Designing a Minibinder Against a Sugar Metabolism Transcriptional Regulator

The target is a bacterial transcriptional regulator of sugar metabolism, or possibly one domain of it. Its site combines helix, strand and loop residues.

Target sequence: MVLQELQQFFVRHKKVSLAELQLHFRIDADALRGMLGRLIRKGRIRKMEDSKTCGGCHSCADEAIEFYEWVNIKK

Starting binder, 90 residues: SERARRRRIERHARIFARLVRYFKREMRGHPRVVRMLERVERVLNGDLGALRRVIREVERLMREVRDPEERDLLSRLRNILKFFYELVNQ

A model of the two together, with the target as the first chain:
């Protein structure tokens, strides 16, 4: 199942970008965000905060890299 | 159309260069991998003409390393670079 494969990818790699997931799974970004949202709600991954330093800039047309990371289960 | 293609290439190069910087932090303590990542970062930031050469260098290093963490990171890097190579050459 694709959702289980996606979860295993995070277990293996820990921190993964959306662009890398699109390359690996050949699934478009919107579909991936939906599946990632499910994993986030289950507490399995979290979306990493993008370090945006855009103080005073006029054209912040940069596409922020969306990073997600595996949430370790507390031991 | 050609300008749009060039902008898309530059955007992806910036995205992957940031990912490579993240990889360098994660691979502290793995000097051969860090040196390869630095080489890749320079290609992504400047000279995309060297892209085929750096892919071959990554593949060579993959055959030499035995550490599973190093092999996993290099495999991810190779896939990113091959995607980028196809983007640049289409």
């Amino acid at each position: 199942m694709v959702l289980q494969e996606l979860q295993q990818f995070f277990v293996r790699h820990k921190k993964v970008s959306l662009a890398e997931l699109q390359l690996h799974f050949r699934i478009d970004a919107d579909a991936l965000r939906g599946m990632l949202g499910r994993l986030i709600r289950k507490g399995r991954i979290r979306k990493m905060e993008d370090s945006k330093t855009c103080g005073g800039c006029h054209s912040c047309a940069d596409e922020a890299i969306e990073f997600y990371e595996w949430v370790n289960i507390k031991k | 159309s050609e300008r749009a293609r060039r902008r898309r290439i530059e955007r992806h190069a910036r995205i992957f260069a940031r990912l490579v910087r993240y990889f360098k932090r994660e691979m502290r303590g793995h000097p051969r991998v860090v040196r390869m990542l630095e080489r890749v970062e320079r290609v992504l930031n400047g000279d995309l003409g060297a892209l085929r050469r750096v892919i071959r260098e990554v593949e060579r290093l993959m055959r030499e390393v035995r550490d599973p963490e190093e092999r996993d990171l290099l495999s991810r890097l190779r896939n990113i670079l091959k995607f980028f190579y196809e983007l640049v050459n289409q």

The site spans target H13 to R26, plus a second stretch from A61 to F67. Every structure here is a computed model, and every binding outcome is a prediction rather than a measurement. All mutations are in the binder.

Problem 1. R71V changes helix 4 of the starting design, which has no reliably modelled placement on the target. Is this candidate predicted to bind more tightly or more loosely?

Solution. Neither; predicted affinity is about the same. V71 makes no lasting target contact, and the start remains the best design so far.

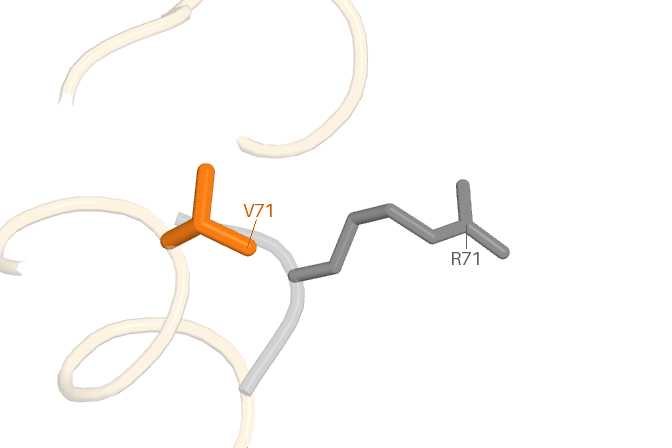
R71V, with the old side chain gray and the new one orange; target residues, otherwise blue, are too distant to appear. These views use one predicted model apiece and draw its polar contacts as dashes; the text goes by what most predictions agree on, which may be fewer bonds.

Problem 2. I80L and F83V alter two hydrophobic residues in helix 4, again with no dependable contacts to go on. Choose one label for their predicted effect: beneficial, detrimental or neutral.

Solution. Beneficial, by a wide margin, and both carry forward. The binder now has a defined placement, with L80 against target E20, L23 and H24, and V83 against target R26. The new shapes probably fit better, though neither mutation can be credited alone.

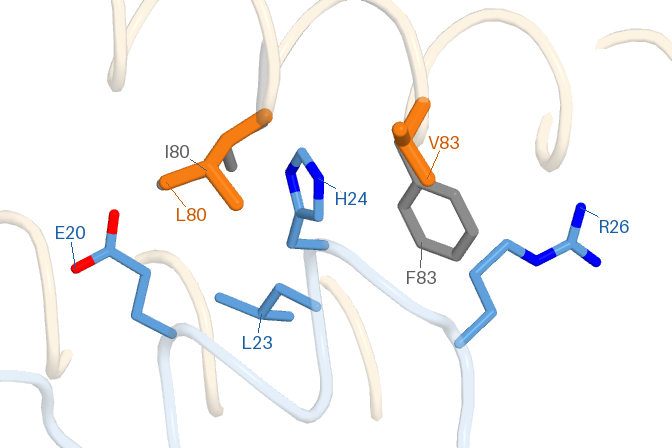
I80L and F83V near target E20, L23, H24 and R26, with the old binder overlaid on the new pose.

Problem 3. In helix 1, binder H12 rests on target L23, and binder I15 on target A19 and L23. Do H12W and I15N together weaken predicted binding?

Solution. Yes, greatly. The candidate has no convincing placement. Polar asparagine may suit the hydrophobic patch poorly, and the bulky tryptophan may share the blame.

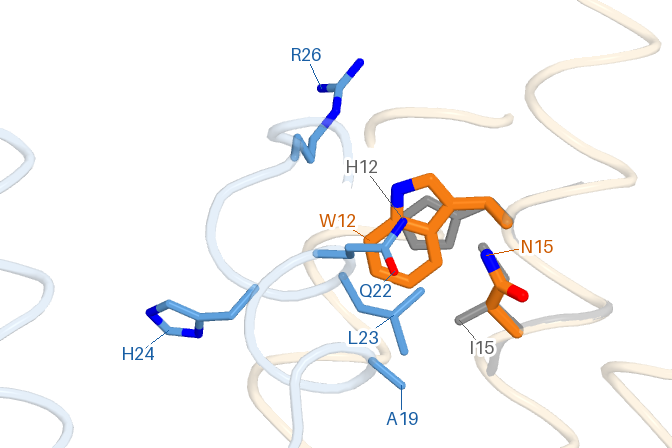
H12W and I15N, overlaid on the earlier pose, near target A19, Q22, L23, H24 and R26.

Problem 4. Binder R76, in helix 4, lies against target H13 and forms a salt bridge with target E20. In what direction, if any, would R76H move predicted binding?

Solution. Steeply downward, and the binder no longer docks reliably. Histidine is shorter and mostly uncharged, so it probably cannot replace the salt bridge.

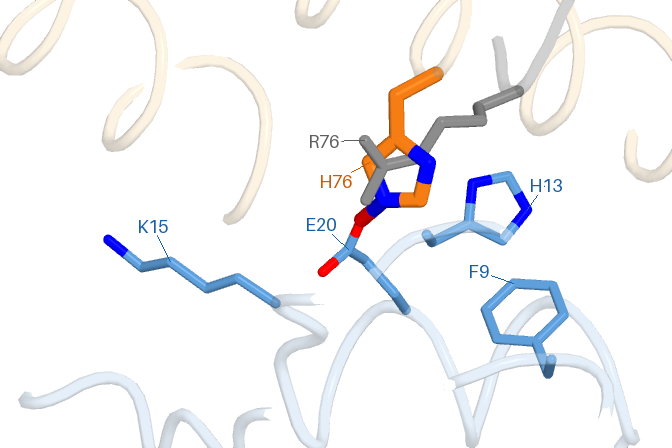
R76H beside target F9, H13, K15 and E20.

Problem 5. In helix 1, binder R11 has no consistent target contact, while binder H12 touches target L23. Say whether R11K with H12N raises predicted binding.

Solution. It doesn't; predicted binding is roughly flat, and the pair is not kept. K11 has no steady partner, and N12 still meets target L23, suggesting that position 12 tolerates a smaller polar residue. A hydrogen bond from binder D72 to target H13 disappears at little apparent cost.

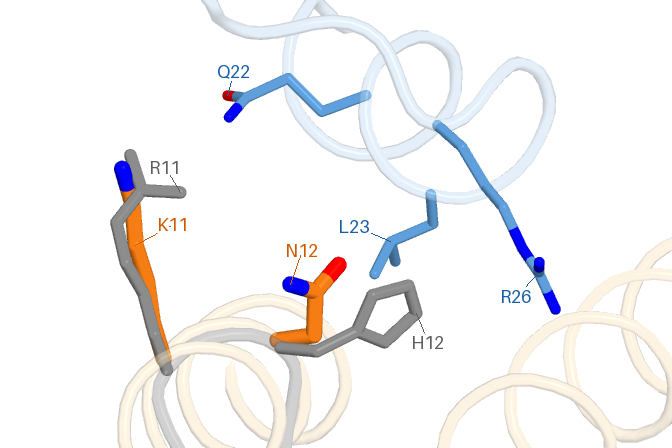
R11K and H12N with target Q22, L23 and R26.

Problem 6. D72Q and R76S replace two helix 4 residues: one hydrogen-bonds to target H13, and the other touches H13 and pairs with target E20. Relative to the best design so far, is tighter or looser binding expected?

Solution. Much looser, with no trustworthy placement. Losing the arginine is the likely cause, given the R76H result, although D72Q may contribute.

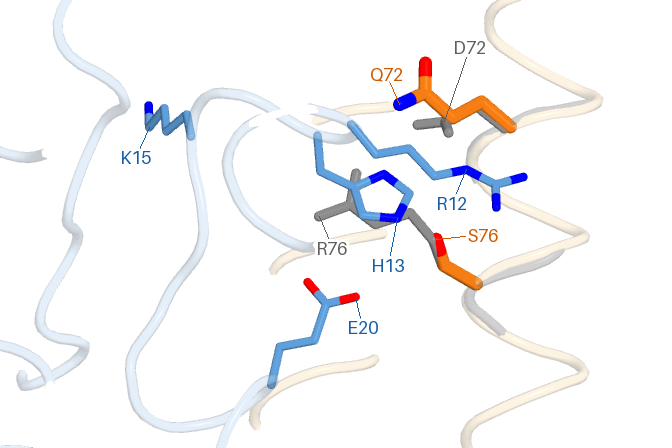
D72Q and R76S, overlaid on the earlier pose, near target R12, H13, K15 and E20.

Problem 7. Binder N79, in helix 4, grazes target H24, and binder Q90, at the chain's end, grazes target R26. Is N79Y with Q90W predicted to be beneficial, detrimental or neutral?

Solution. Strongly detrimental. Y79 presses against target H24 and hydrogen-bonds to it, while W90 stays peripheral. Binder V83 gains contact with target L23, but binder I15 and L80 both lose it, and binder D72 loses its hydrogen bond. The added bulk may shift the binder off its hydrophobic seat.

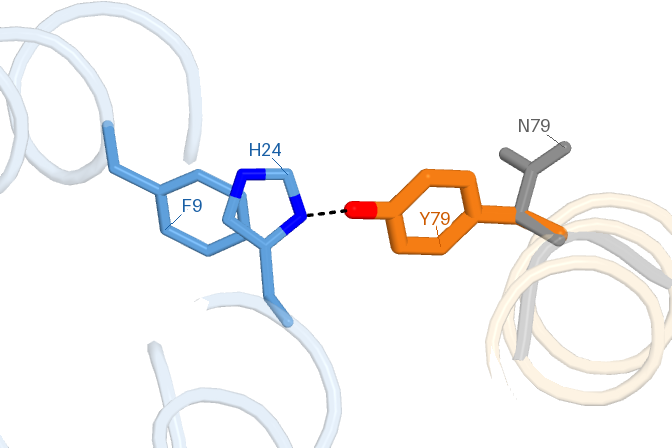
N79Y near target F9 and H24, with the old binder overlaid on the new pose.

Problem 8. Binder V83 and L87, in helix 4, both lean on target R26. Do V83E and L87W weaken predicted binding?

Solution. No, they strengthen it, giving a new best design so far. E83 contacts target H24 and hydrogen-bonds to it, while W87 and now binder H12 lie against target R26. These contacts seem to outweigh losing those of binder D72 with target H13 and binder L80 with target E20. This candidate alone cannot separate the two mutations.

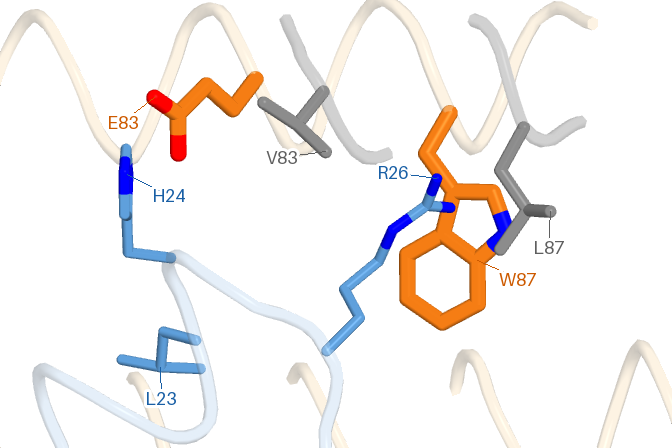
V83E and L87W with target L23, H24 and R26.

Problem 9. Binder L19, in helix 1, touches target E20, and binder E83 hydrogen-bonds to target H24. Which way, if at all, would L19I with E83D move predicted binding?

Solution. Downward. I19 contacts target A19, E20 and L23, but D83 gives up H24 and only brushes target R26, which binder H12 leaves. Aspartate may be too short for the hydrogen bond, though a cost from L19I is also possible.

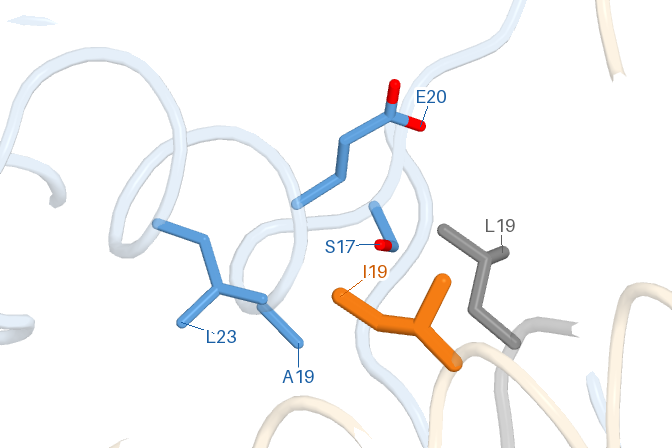
L19I with target S17, A19, E20 and L23.

Problem 10. E83V alone swaps the glutamate bonded to target H24 back to valine, leaving binder W87 in place. Say whether this raises predicted binding.

Solution. It doesn't; it lowers it sharply. V83 meets target R26 through packing and a backbone hydrogen bond, while binder H12 loses R26. New contacts from binder R18 to target E63 and binder L80 to target E20 do not compensate. This isolates the value of E83, which probably comes from its bond to H24.

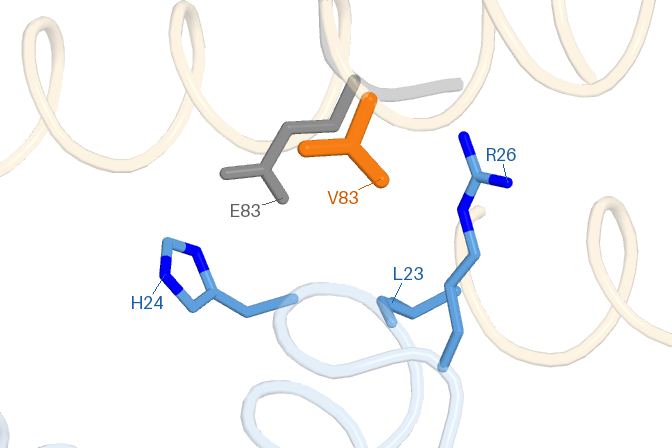
E83V with target L23, H24 and R26.

Problem 11. Binder R76 now hydrogen-bonds to the backbone of target K15, besides touching H13 and pairing with E20. Is the R76Y candidate a tighter or a looser binder in the model?

Solution. Far looser, and its placement becomes uncertain. Tyrosine is large but neutral, so size alone apparently cannot stand in for arginine's charged tip.

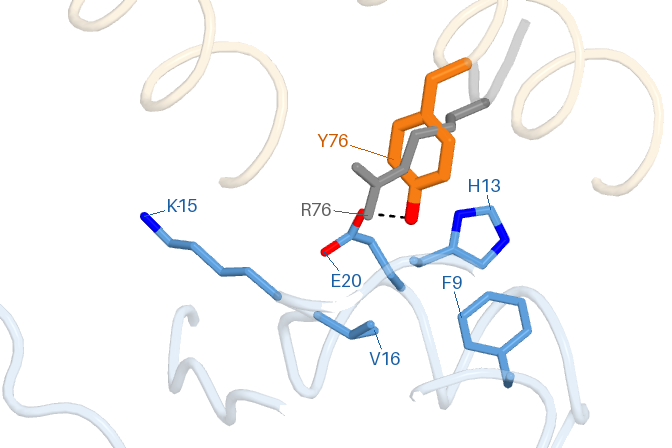
R76Y among target F9, H13, K15, V16 and E20.

Problem 12. Binder F23, in helix 1, makes no sustained contact with the target. Choose one predicted label for F23W: beneficial, detrimental or neutral.

Solution. Beneficial, and this becomes the best design so far. W23 only skims target E20, so the contacts do not explain the gain.

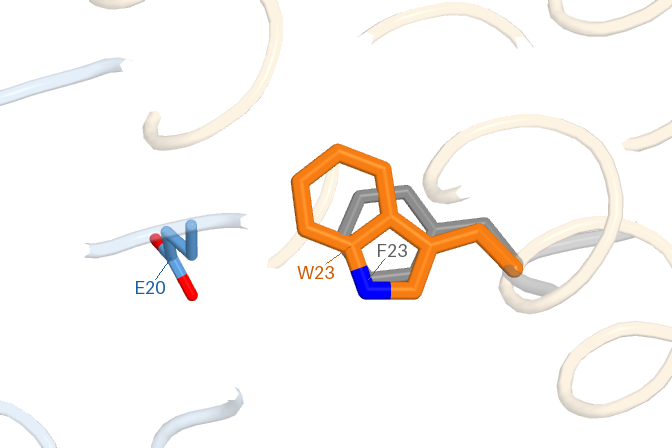
F23W beside target E20.

Problem 13. Binder H12 sits against target L23 and R26, and binder E83 hydrogen-bonds to target H24. Does H12W with E83L weaken predicted binding?

Solution. Yes, it does. W12 keeps both contacts and adds target Q22, while L83 touches H24 without a hydrogen bond. Binder N79 bonds to H24 instead, and binder L80 regains target E20. Extra packing seems a poor substitute for the glutamate, though W12 may carry its own cost.

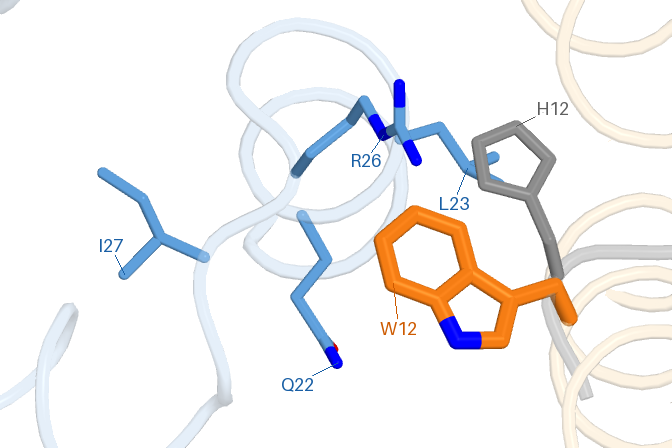
H12W with target Q22, L23, R26 and I27.

Problem 14. Binder F16, in helix 1, rests on target L23, and binder D72 now just reaches target H13. In what direction, if any, would F16L with D72A move predicted binding?

Solution. Downward. L16 still touches L23, A72 has no stable contact, and binder L80 picks up target E20. Leucine may cover L23 less fully than an aromatic ring, but the contacts do not reveal which mutation is responsible.

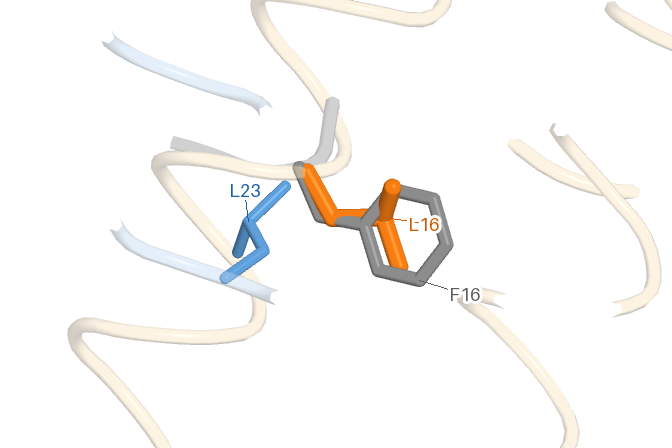
F16L beside target L23.

Problem 15. R76E reverses the charge of the binder residue that engages target H13, K15 and E20. Say whether it raises predicted binding.

Solution. It doesn't; predicted binding falls a long way. E76 sits close to the negative charge of target E20, probably turning attraction into repulsion. Binder H12 also loses target R26.

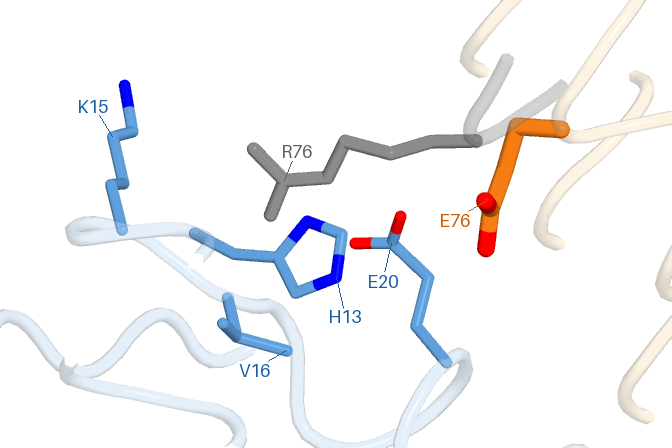
R76E with target H13, K15, V16 and E20.

Problem 16. Binder L80 nestles against target L23 and H24. Relative to the best design so far, is L80K expected to bind more tightly or more loosely?

Solution. Much more loosely. K80 forms a salt bridge with target E20, and binder R18 forms one with target E63. However, the leucine's packing is gone, as are the hydrogen bonds from binder R76 to target K15 and binder E83 to target H24. The new charge pairs apparently cannot repay that disruption.

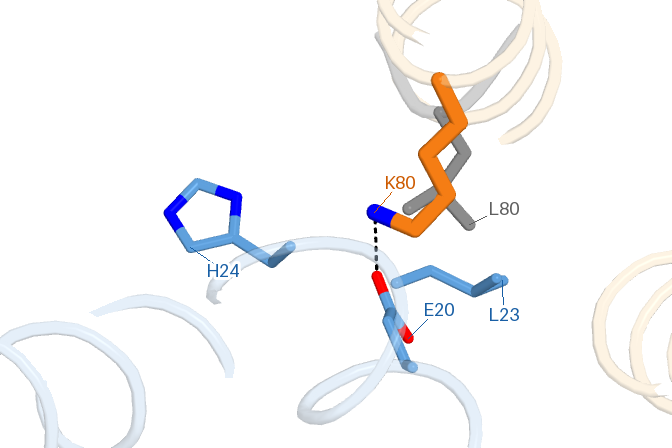
L80K with target E20, L23 and H24.

Problem 17. Binder R18, in helix 1, touches target D62 and hydrogen-bonds to its backbone, while binder R76 engages target H13, K15 and E20. Label the predicted effect of R18S with R76Y: beneficial, detrimental or neutral.

Solution. Severely detrimental. S18 scarcely reaches target E63 and A64, and Y76 contacts E20 with a hydrogen bond but no salt bridge. Binder H12 loses target R26, and binder L80 loses target H24. R76Y is very damaging by itself, so the effect of R18S remains unclear.

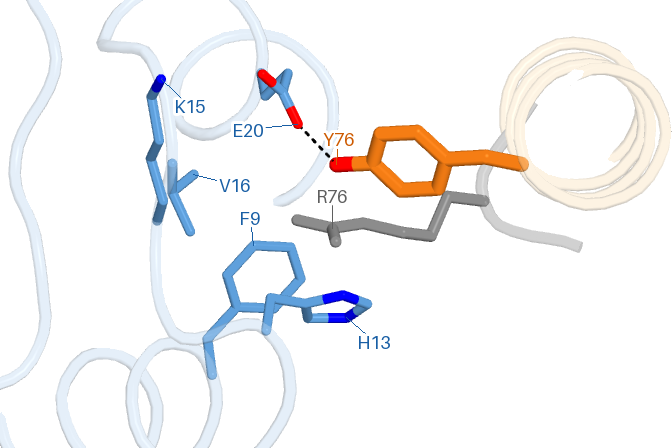
R76Y near target F9, H13, K15, V16 and E20.

The best design overall is candidate 12, which differs from the start by F23W, I80L, F83E and L87W. It is predicted to bind far better than the start, with a confidently modelled interface.

Final sequence: SERARRRRIERHARIFARLVRYWKREMRGHPRVVRMLERVERVLNGDLGALRRVIREVERLMREVRDPEERDLLSRLRNLLKEFYEWVNQ

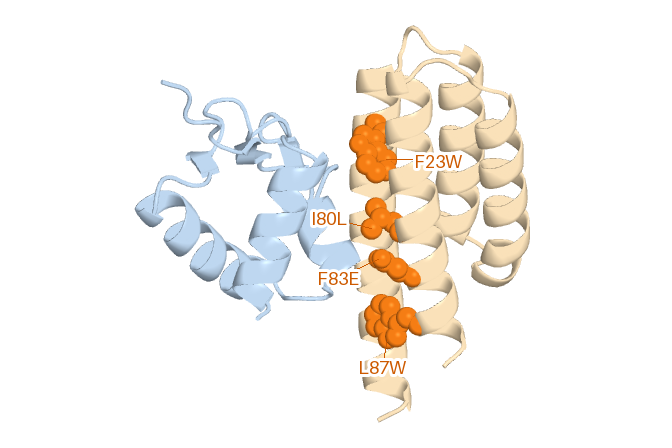
The final complex, with the target pale blue, the binder pale orange and side chains that differ from the start as orange spheres.

The predictions favor a binder that meets this target with helices 1 and 4. Helix 4 needs arginine at 76 for target E20 and the K15 backbone, leucine at 80 against target L23 and H24, and glutamate at 83 to hydrogen-bond with H24. Single mutations support all three choices. Tryptophan at 87 covers target R26, though its own benefit is unproven.

On helix 1, binder H12, I15, F16 and L19 form a mostly hydrophobic cover for target L23, and tryptophan is favored at 23 despite little contact. Binder R18, R21 and Y22 reach the target's D62 to F67 stretch, but none is tested alone. The models argue against replacing R76, putting lysine at 80, or shortening E83 or making it hydrophobic. Paired mutations also suggest caution with a polar residue at 15, a smaller one at 16 and added bulk at 12 or 79.